# Fitting a helical minibinder to a hydrogenase maturation protease

This site on a hydrogenase maturation protease from Luedemannella poses a problem of mixed chemistry. Exposed leucine, isoleucine and proline side chains lie among carboxylates and arginines, so a binder has to cover the nonpolar surface without stranding those charges away from water. The outcomes below, like the structures, are computational estimates and have not been measured.

Target sequence: MGGRVVIGVGNDLRRDDGVGPAVVDVLRSLSPVPPDLAGATLAVTDGEPTRLIDLWADADLAVVVNAVRSPTDPPGRRYELNLTEMAGTDAPPVSSHHVGFGDTVALAGTLDRLPRELVVLAVTGADFGFGSGLTKEVADCVVPIALRVREVLSGHD

Starting 84-residue minibinder: SLIEEFFDKVREKFSSGDLTRAEQFEIIKQGMREFNPEAAREIEEEDDEDENDDEREERIRREQREFLRKLLSLAQDYLARANQ

This is the structural model for those sequences.
């Protein structure tokens, strides 16, 4: 029996690549802990493949929050993807901020180390240069994404 | 190179018997620990002193991506030979 994990993926020293960690920070700040978060693990990682797989492999539900680049969409556009049904086929979201997340999912699938359910909440970023702090468009998504994480957790055991 | 030696070692371990997927993953995890991005950056910094911080970070990410894709290919090749 696995649990539920929320994983903020990204580097908060790279502007909008810090949105995942920022969402986790918001969830960690909630006091008292809301019932929908009780028992869930909250984690942050820079996305190194084997650490990400270790965080999610035994989970019944993993919710990943990250930033992506899009050649066509404005910053602050939000996406929600369920990758469980697509473990054997590529689903083409907007391009991940960098190569690695999609390759990590593929590696996990090859080694039978995917969670039972994986939900990815992505937001398009405006700025991935060196520096702390989110652009306004991405910062405005942090609370809505945190609320969506809680909704996803509530819909799952 | 260190990368080539790592993959030769992983191929040898994958060839040596029937591995569970958990055992394959443990081999890959050990390899990622032995592939030290800090050491790789130090080698590259000694070879390219004009590279700025942004260029260095992009190169390191590209190298990590290529490394991951090679790991994925190796795992897929093993499973194709082992047949499920």
């Amino acid at each position: 029996m696995g649990g539920r994990v929320v994983i903020g993926v990204g580097n908060d020293l790279r502007r909008d690549d810090g949105v995942g960690p920022a969402v986790v920070d918001v969830l960690r700040s909630l006091s008292p802990v809301p019932p929908d978060l009780a028992g869930a693990t909250l984690a942050v990682t820079d996305g190194e493949p084997t650490r990400l797989i270790d965080l999610w492999a035994d989970a019944d539900l993993a919710v990943v929050v990250n930033a992506v680049r899009s050649p066509t969409d404005p910053p602050g556009r939000r996406y929600e993807l369920n990758l469980t049904e697509m473990a054997g086929t590529d689903a083409p979201p907007v391009s991940s901020h960098h190569v690695g997340f999609g390759d990590t999912v593929a590696l996990a699938g090859t080694l039978d180390r995917l969670p039972r359910e994986l939900v990815v909440l992505a937001v398009t970023g405006a700025d991935f240069g060196f520096g702390s702090g989110l652009t306004k468009e991405v910062a405005d998504c942090v609370v809505p994404i945190a609320l969506r994480v809680r909704e996803v957790l509530s819909g799952h055991d | 190179s260190l990368i080539e030696e790592f993959f030769d070692k992983v191929r040898e371990k994958f060839s040596s018997g029937d591995l569970t997927r958990a055992e394959q993953f443990e081999i890959i995890k050990q390899g990622m620990r032995e592939f030290n991005p800090e050491a790789a950056r130090e080698i590259e910094e000694e070879d390219d002193e004009d590279e700025n911080d942004d260029e260095r970070e992009e190169r390191i990410r590209r190298e990590q991506r290529e490394f991951l894709r090679k790991l994925l290919s190796l795992a897929q090749d093993y499973l194709a030979r082992a047949n499920q």

The binder presents helices 2 and 3 to the target. Helix 2 lies against the target's Thr50, Asp54 and Leu111, while helix 3 runs from near the target's Arg14, past Asp103, to Thr110. Each variant is built on, and compared with, the best design so far, which we'll call the baseline.

## 1. Arg21Ile + Met32Leu

Predicted affinity for the Arg21Ile + Met32Leu variant goes down. On helix 2, Arg21 rests against the target's Leu111 and Asp112, and Met32 against its Glu48 and Thr50. Shorter, branched side chains may not reach these partners, but the variant cannot be placed reliably, and neither mutation can be blamed alone.

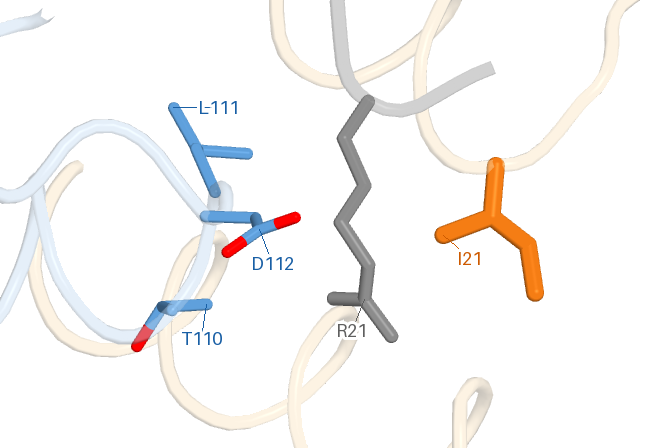
Arg21Ile overlaid on the baseline pose near target Thr110, Leu111 and Asp112, with the old side chain gray, the new one orange and target residues blue. These views use one predicted model apiece and draw its polar contacts as dashes; a bond that most other predictions lack is treated as absent in the text.

## 2. Phe25His + Lys29Met

Let's talk about Phe25His + Lys29Met, which hurts predicted binding. Phe25 sits among the target's Thr50, Ile53, Asp54, Leu111 and Arg113, and Lys29, a turn along helix 2, forms a salt bridge with that same aspartate. Histidine offers less nonpolar surface and methionine has no charge. Either loss could matter, though there is no trustworthy pose to check.

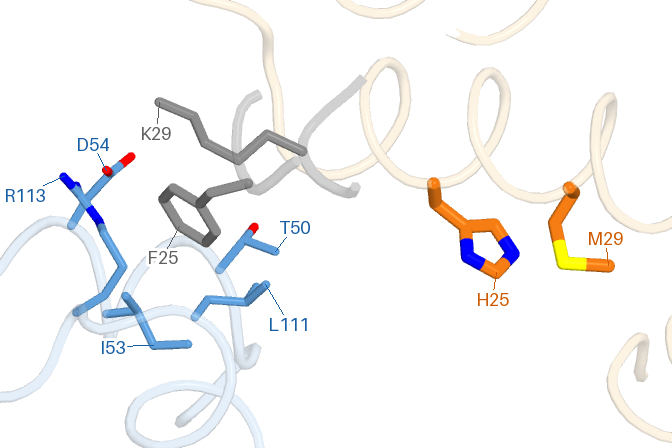
Phe25His + Lys29Met overlaid on the baseline pose, with target Thr50, Ile53, Asp54, Leu111 and Arg113.

## 3. Ile28Ala + Leu68Thr

What Ile28Ala + Leu68Thr does to modelled binding is weaken it. Ile28 on helix 2 only grazes the target, whereas Leu68 on helix 3 lies against target Pro49, Gly100 and Asp103. The new contacts are uncertain, but both mutations remove hydrocarbon, plausibly thinning the nonpolar face of the two helices.

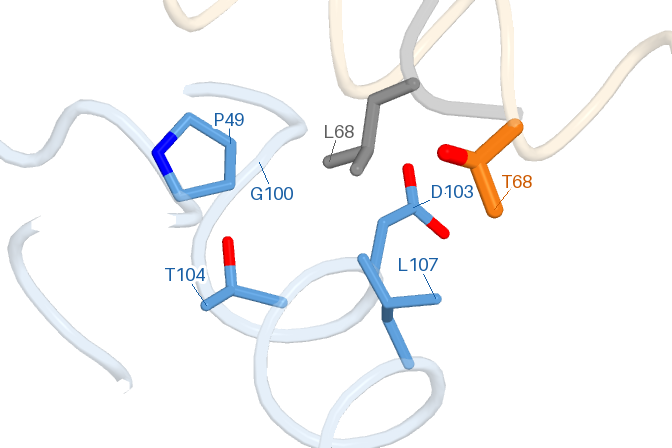
Leu68Thr overlaid on the baseline pose near target Pro49, Gly100 and Asp103.

## 4. Asp54Glu + Arg61Glu

With Asp54Glu + Arg61Glu installed, the design is expected to be an inferior binder. The binder's own Asp54, on helix 3, pairs with target Arg14, while its Arg61 brings a like charge close to that arginine. Reversing the charge looks attractive on paper, but lengthening the aspartate may disturb the existing bridge. With no dependable pose, the contacts leave this result unexplained.

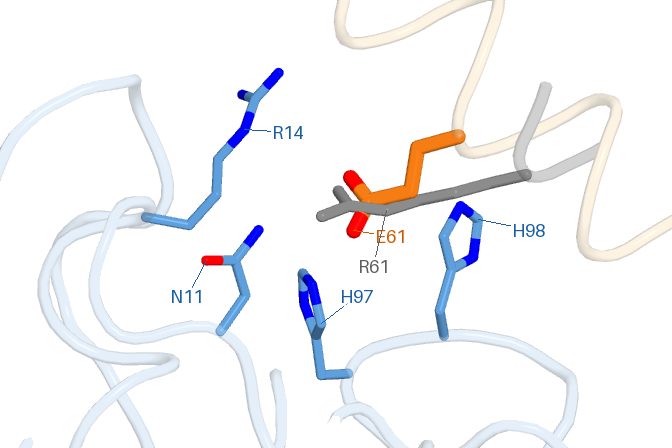
Arg61Glu overlaid on the baseline pose near target Asn11, Arg14, His97 and His98.

## 5. Arg21Tyr + Glu57Leu

The computed affinity of Arg21Tyr + Glu57Leu sinks below the baseline. Tyrosine removes a positive charge beside target Asp112, and leucine replaces a helix 3 glutamate that touches target Phe130. Greasier side chains may simply not suit these spots, although the binding geometry is too uncertain to say.

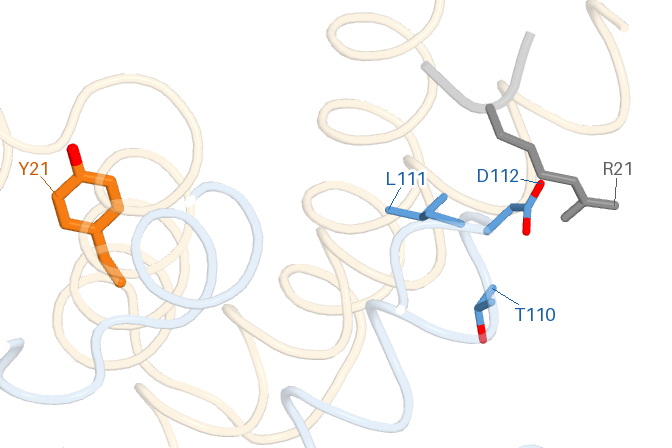
Arg21Tyr overlaid on the baseline pose near target Thr110, Leu111 and Asp112.

## 6. Glu12Ala + Phe25Tyr

The Glu12Ala + Phe25Tyr variant is predicted to be affinity-enhancing. Tyr25 keeps the phenylalanine's packing and adds hydrogen bonds to the target's Thr50 backbone and to its Asp54. A ring tipped with a hydroxyl is a natural match for a nonpolar patch with polar edges. Position 12, on helix 1, has no persistent target contact before or after, so tyrosine is the likelier cause, though it is not tested alone. Both mutations enter the baseline.

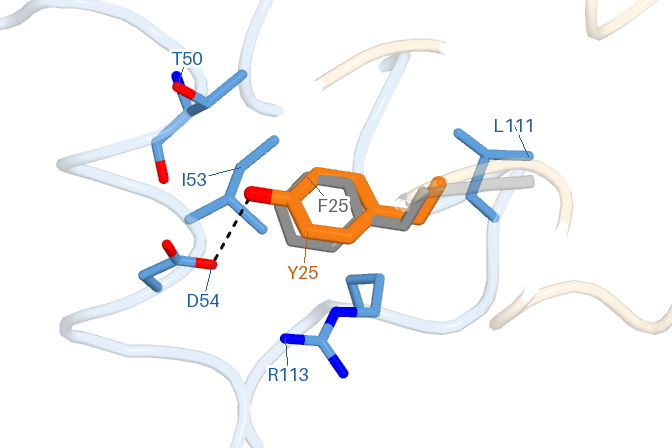
Phe25Tyr among target Thr50, Ile53, Asp54, Leu111 and Arg113.

## 7. Leu72Pro

Predicted affinity for the Leu72Pro variant drops steeply. Leu72 covers the target's Ala106 and Leu107 from within helix 3. Proline gives up that reach and lacks the amide hydrogen a helix needs, so it probably distorts the binding face too. No reliable placement emerges.

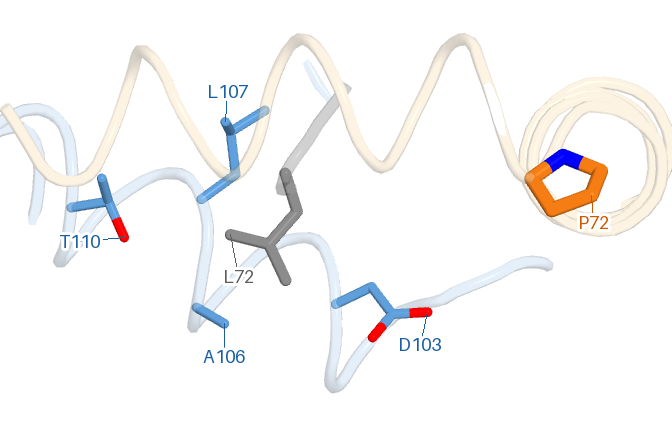
Leu72Pro overlaid on the baseline pose near target Asp103, Ala106, Leu107 and Thr110.

## 8. Tyr25Leu + Leu68Tyr

Now take Tyr25Leu + Leu68Tyr, which badly hurts modelled binding. Leucine cannot make Tyr25's hydrogen bonds to target Thr50 and Asp54, and a tyrosine at 68 may be too bulky against target Pro49 and Gly100. Both are inferences from the baseline, since the variant's own pose is unresolved.

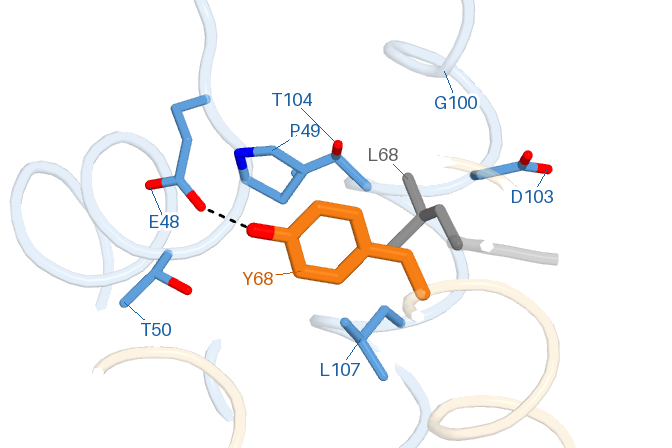
Leu68Tyr near target Pro49, Gly100, Asp103 and Leu107.

## 9. Asn36Arg + Leu79Phe

Asn36Arg + Leu79Phe greatly strengthens predicted binding. The local contacts do not explain why: position 36 on helix 2 has no lasting partner in either model, and Phe79 on helix 3 only brushes target Thr110, where leucine sat snugly. Elsewhere, Ile28 now meets target Leu107 and Leu72 meets target Asp103, suggesting that the helices settle differently. Both mutations are carried forward, with the credit unassigned.

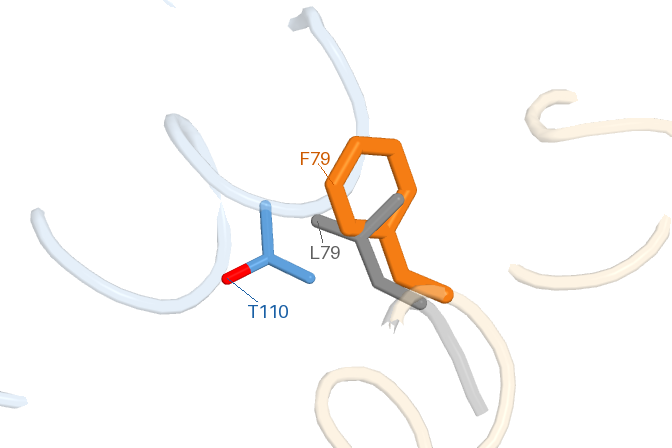
Leu79Phe beside target Thr110.

## 10. Arg21Lys

With Arg21Lys installed, the design is predicted to be a far poorer binder. Lysine keeps the contacts with target Leu111 and Asp112, and even adds a salt bridge to Asp112 and a hydrogen bond to the Thr110 backbone. However, the binder's Ala75 loses its contact with Leu111. The new polar bonds may come at the expense of packing, though that hardly accounts for so large a drop.

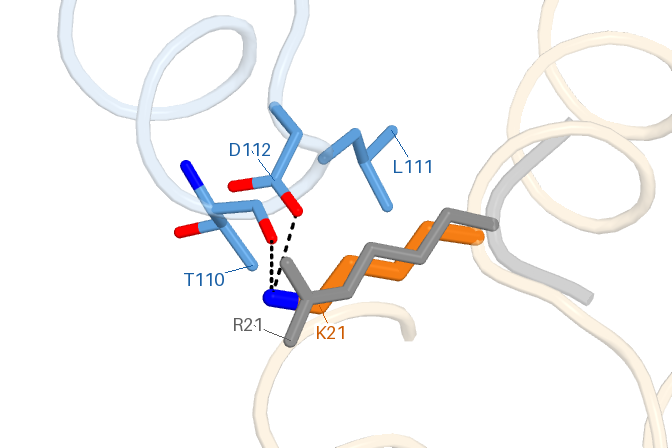
Arg21Lys beside target Thr110, Leu111 and Asp112.

## 11. Leu68Phe + Arg69Lys

The expected affinity of Leu68Phe + Arg69Lys falls far below the baseline. Phe68 retains target Pro49 and Asp103 but trades Gly100 for Thr104 and Leu107, while Lys69 preserves the salt bridge to Asp103. Again the binder's Ala75 comes off target Leu111. The larger ring may shift helix 3, though the shorter lysine could also contribute.

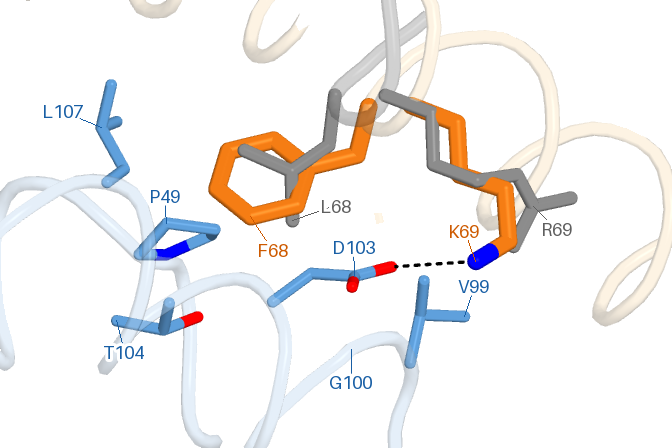
Leu68Phe + Arg69Lys with target Pro49, Gly100, Asp103, Thr104 and Leu107.

## 12. Phe79Val

The prediction classes Phe79Val as affinity-enhancing. Valine settles against target Thr110, which phenylalanine only skimmed, so a compact aliphatic group seems to fit better here. This also hints that phenylalanine was not the source of the gain in variant 9. Val79 joins the baseline.

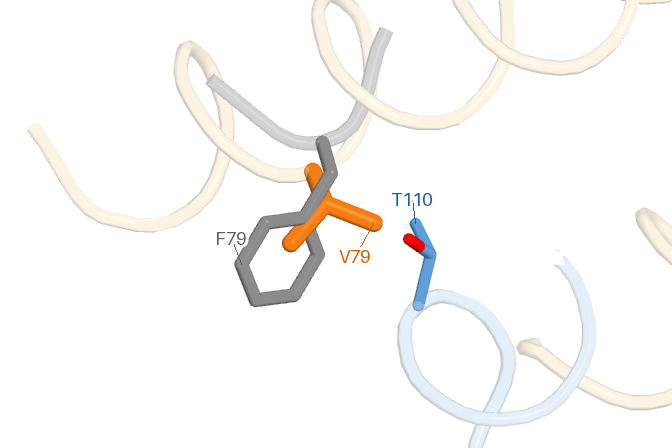
Phe79Val beside target Thr110.

## 13. Glu57Asp + Gln64Glu

Predicted affinity for Glu57Asp + Gln64Glu goes down sharply. In the current baseline, Glu57 forms a salt bridge with target Arg14. Aspartate keeps it, and Glu64 makes fuller contact with target Val99 than glutamine did. The losses lie elsewhere: the binder's Ile28, Met32 and Arg61 part from target Leu107, Pro49 and Val99, respectively. Holding the bridge with a shorter arm may pull the binder out of position, or the added charge may be unwelcome.

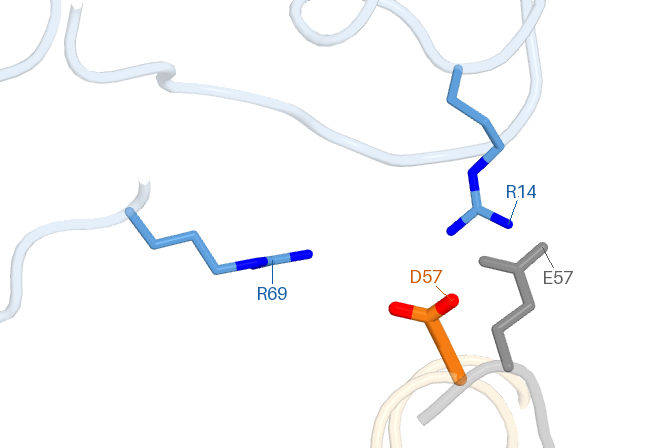
Glu57Asp near target Arg14 and target Arg69, with the old binder overlaid on the new pose.

## 14. Arg61Glu + Arg69Val

Consider Arg61Glu + Arg69Val, which severely hurts computed binding. Arg61 lies against target Val99, whereas glutamate makes only glancing contact with Val99 and Arg14. Valine at 69 forfeits the salt bridge to target Asp103. A new hydrogen bond from the binder's Arg21 to the target's Thr110 backbone evidently does not compensate. Arg61Glu has now appeared in two losing variants, but never alone.

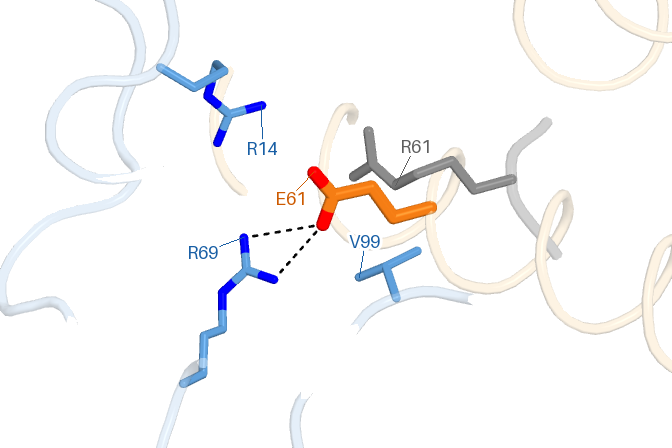
Arg61Glu with the target's Arg14, Arg69 and Val99.

## 15. Arg36Thr

What Arg36Thr does to predicted binding is weaken it greatly. In the current baseline, Arg36 reaches target Asp46 in a salt bridge that was not evident when it was introduced. Threonine finds no stable partner, and the binder's Leu72 loses contact with target Asp103. This single mutation shows that the arginine matters in the model, probably through its length and charge, and supports a role for it in variant 9.

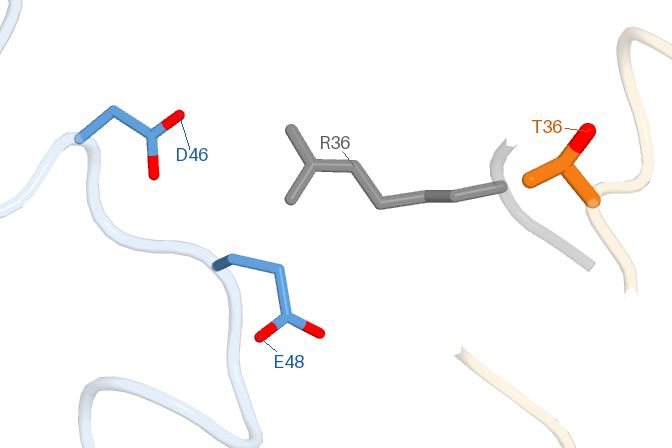
Arg36Thr near target Asp46 and Glu48.

## What the target wants from a binder

The best design is variant 12, which carries Glu12Ala + Phe25Tyr + Asn36Arg + Leu79Val relative to the start. It is predicted to bind far better than the starting design, with a confidently modelled interface.

Final sequence: SLIEEFFDKVRAKFSSGDLTRAEQYEIIKQGMREFRPEAAREIEEEDDEDENDDEREERIRREQREFLRKLLSLAQDYVARANQ

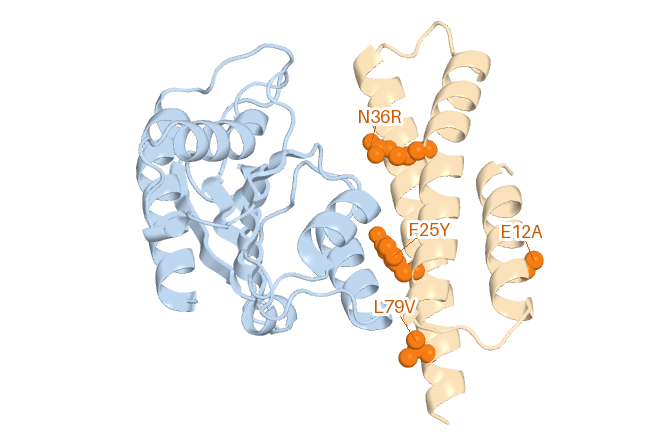
The final complex, with the target pale blue, the binder pale orange and side chains that differ from the start as orange spheres.

The predictions favor a largely aliphatic center, with the binder's Ile28, Met32, Leu68 and Leu72 covering the target surface around Pro49 and Leu107. Beside it, Ala75 meets target Leu111, and valine suits position 79 better than phenylalanine against target Thr110. At position 25 they favor tyrosine, which can both pack and hydrogen-bond.

Around this center they favor complementary charges: binder Lys29 and Arg33 for target Asp54, Arg36 for target Asp46, Arg69 for target Asp103, and binder Asp54 and Glu57 for target Arg14. Arginine is also preferred to lysine at 21.

The predictions argue against proline within helix 3 and against a short, neutral residue at 36. On the weaker evidence of paired mutations, they also discourage replacing Leu68 with a polar or aromatic residue. Even conservative swaps deserve caution, because a variant can keep or gain a salt bridge, lose packing elsewhere, and be predicted to bind far worse.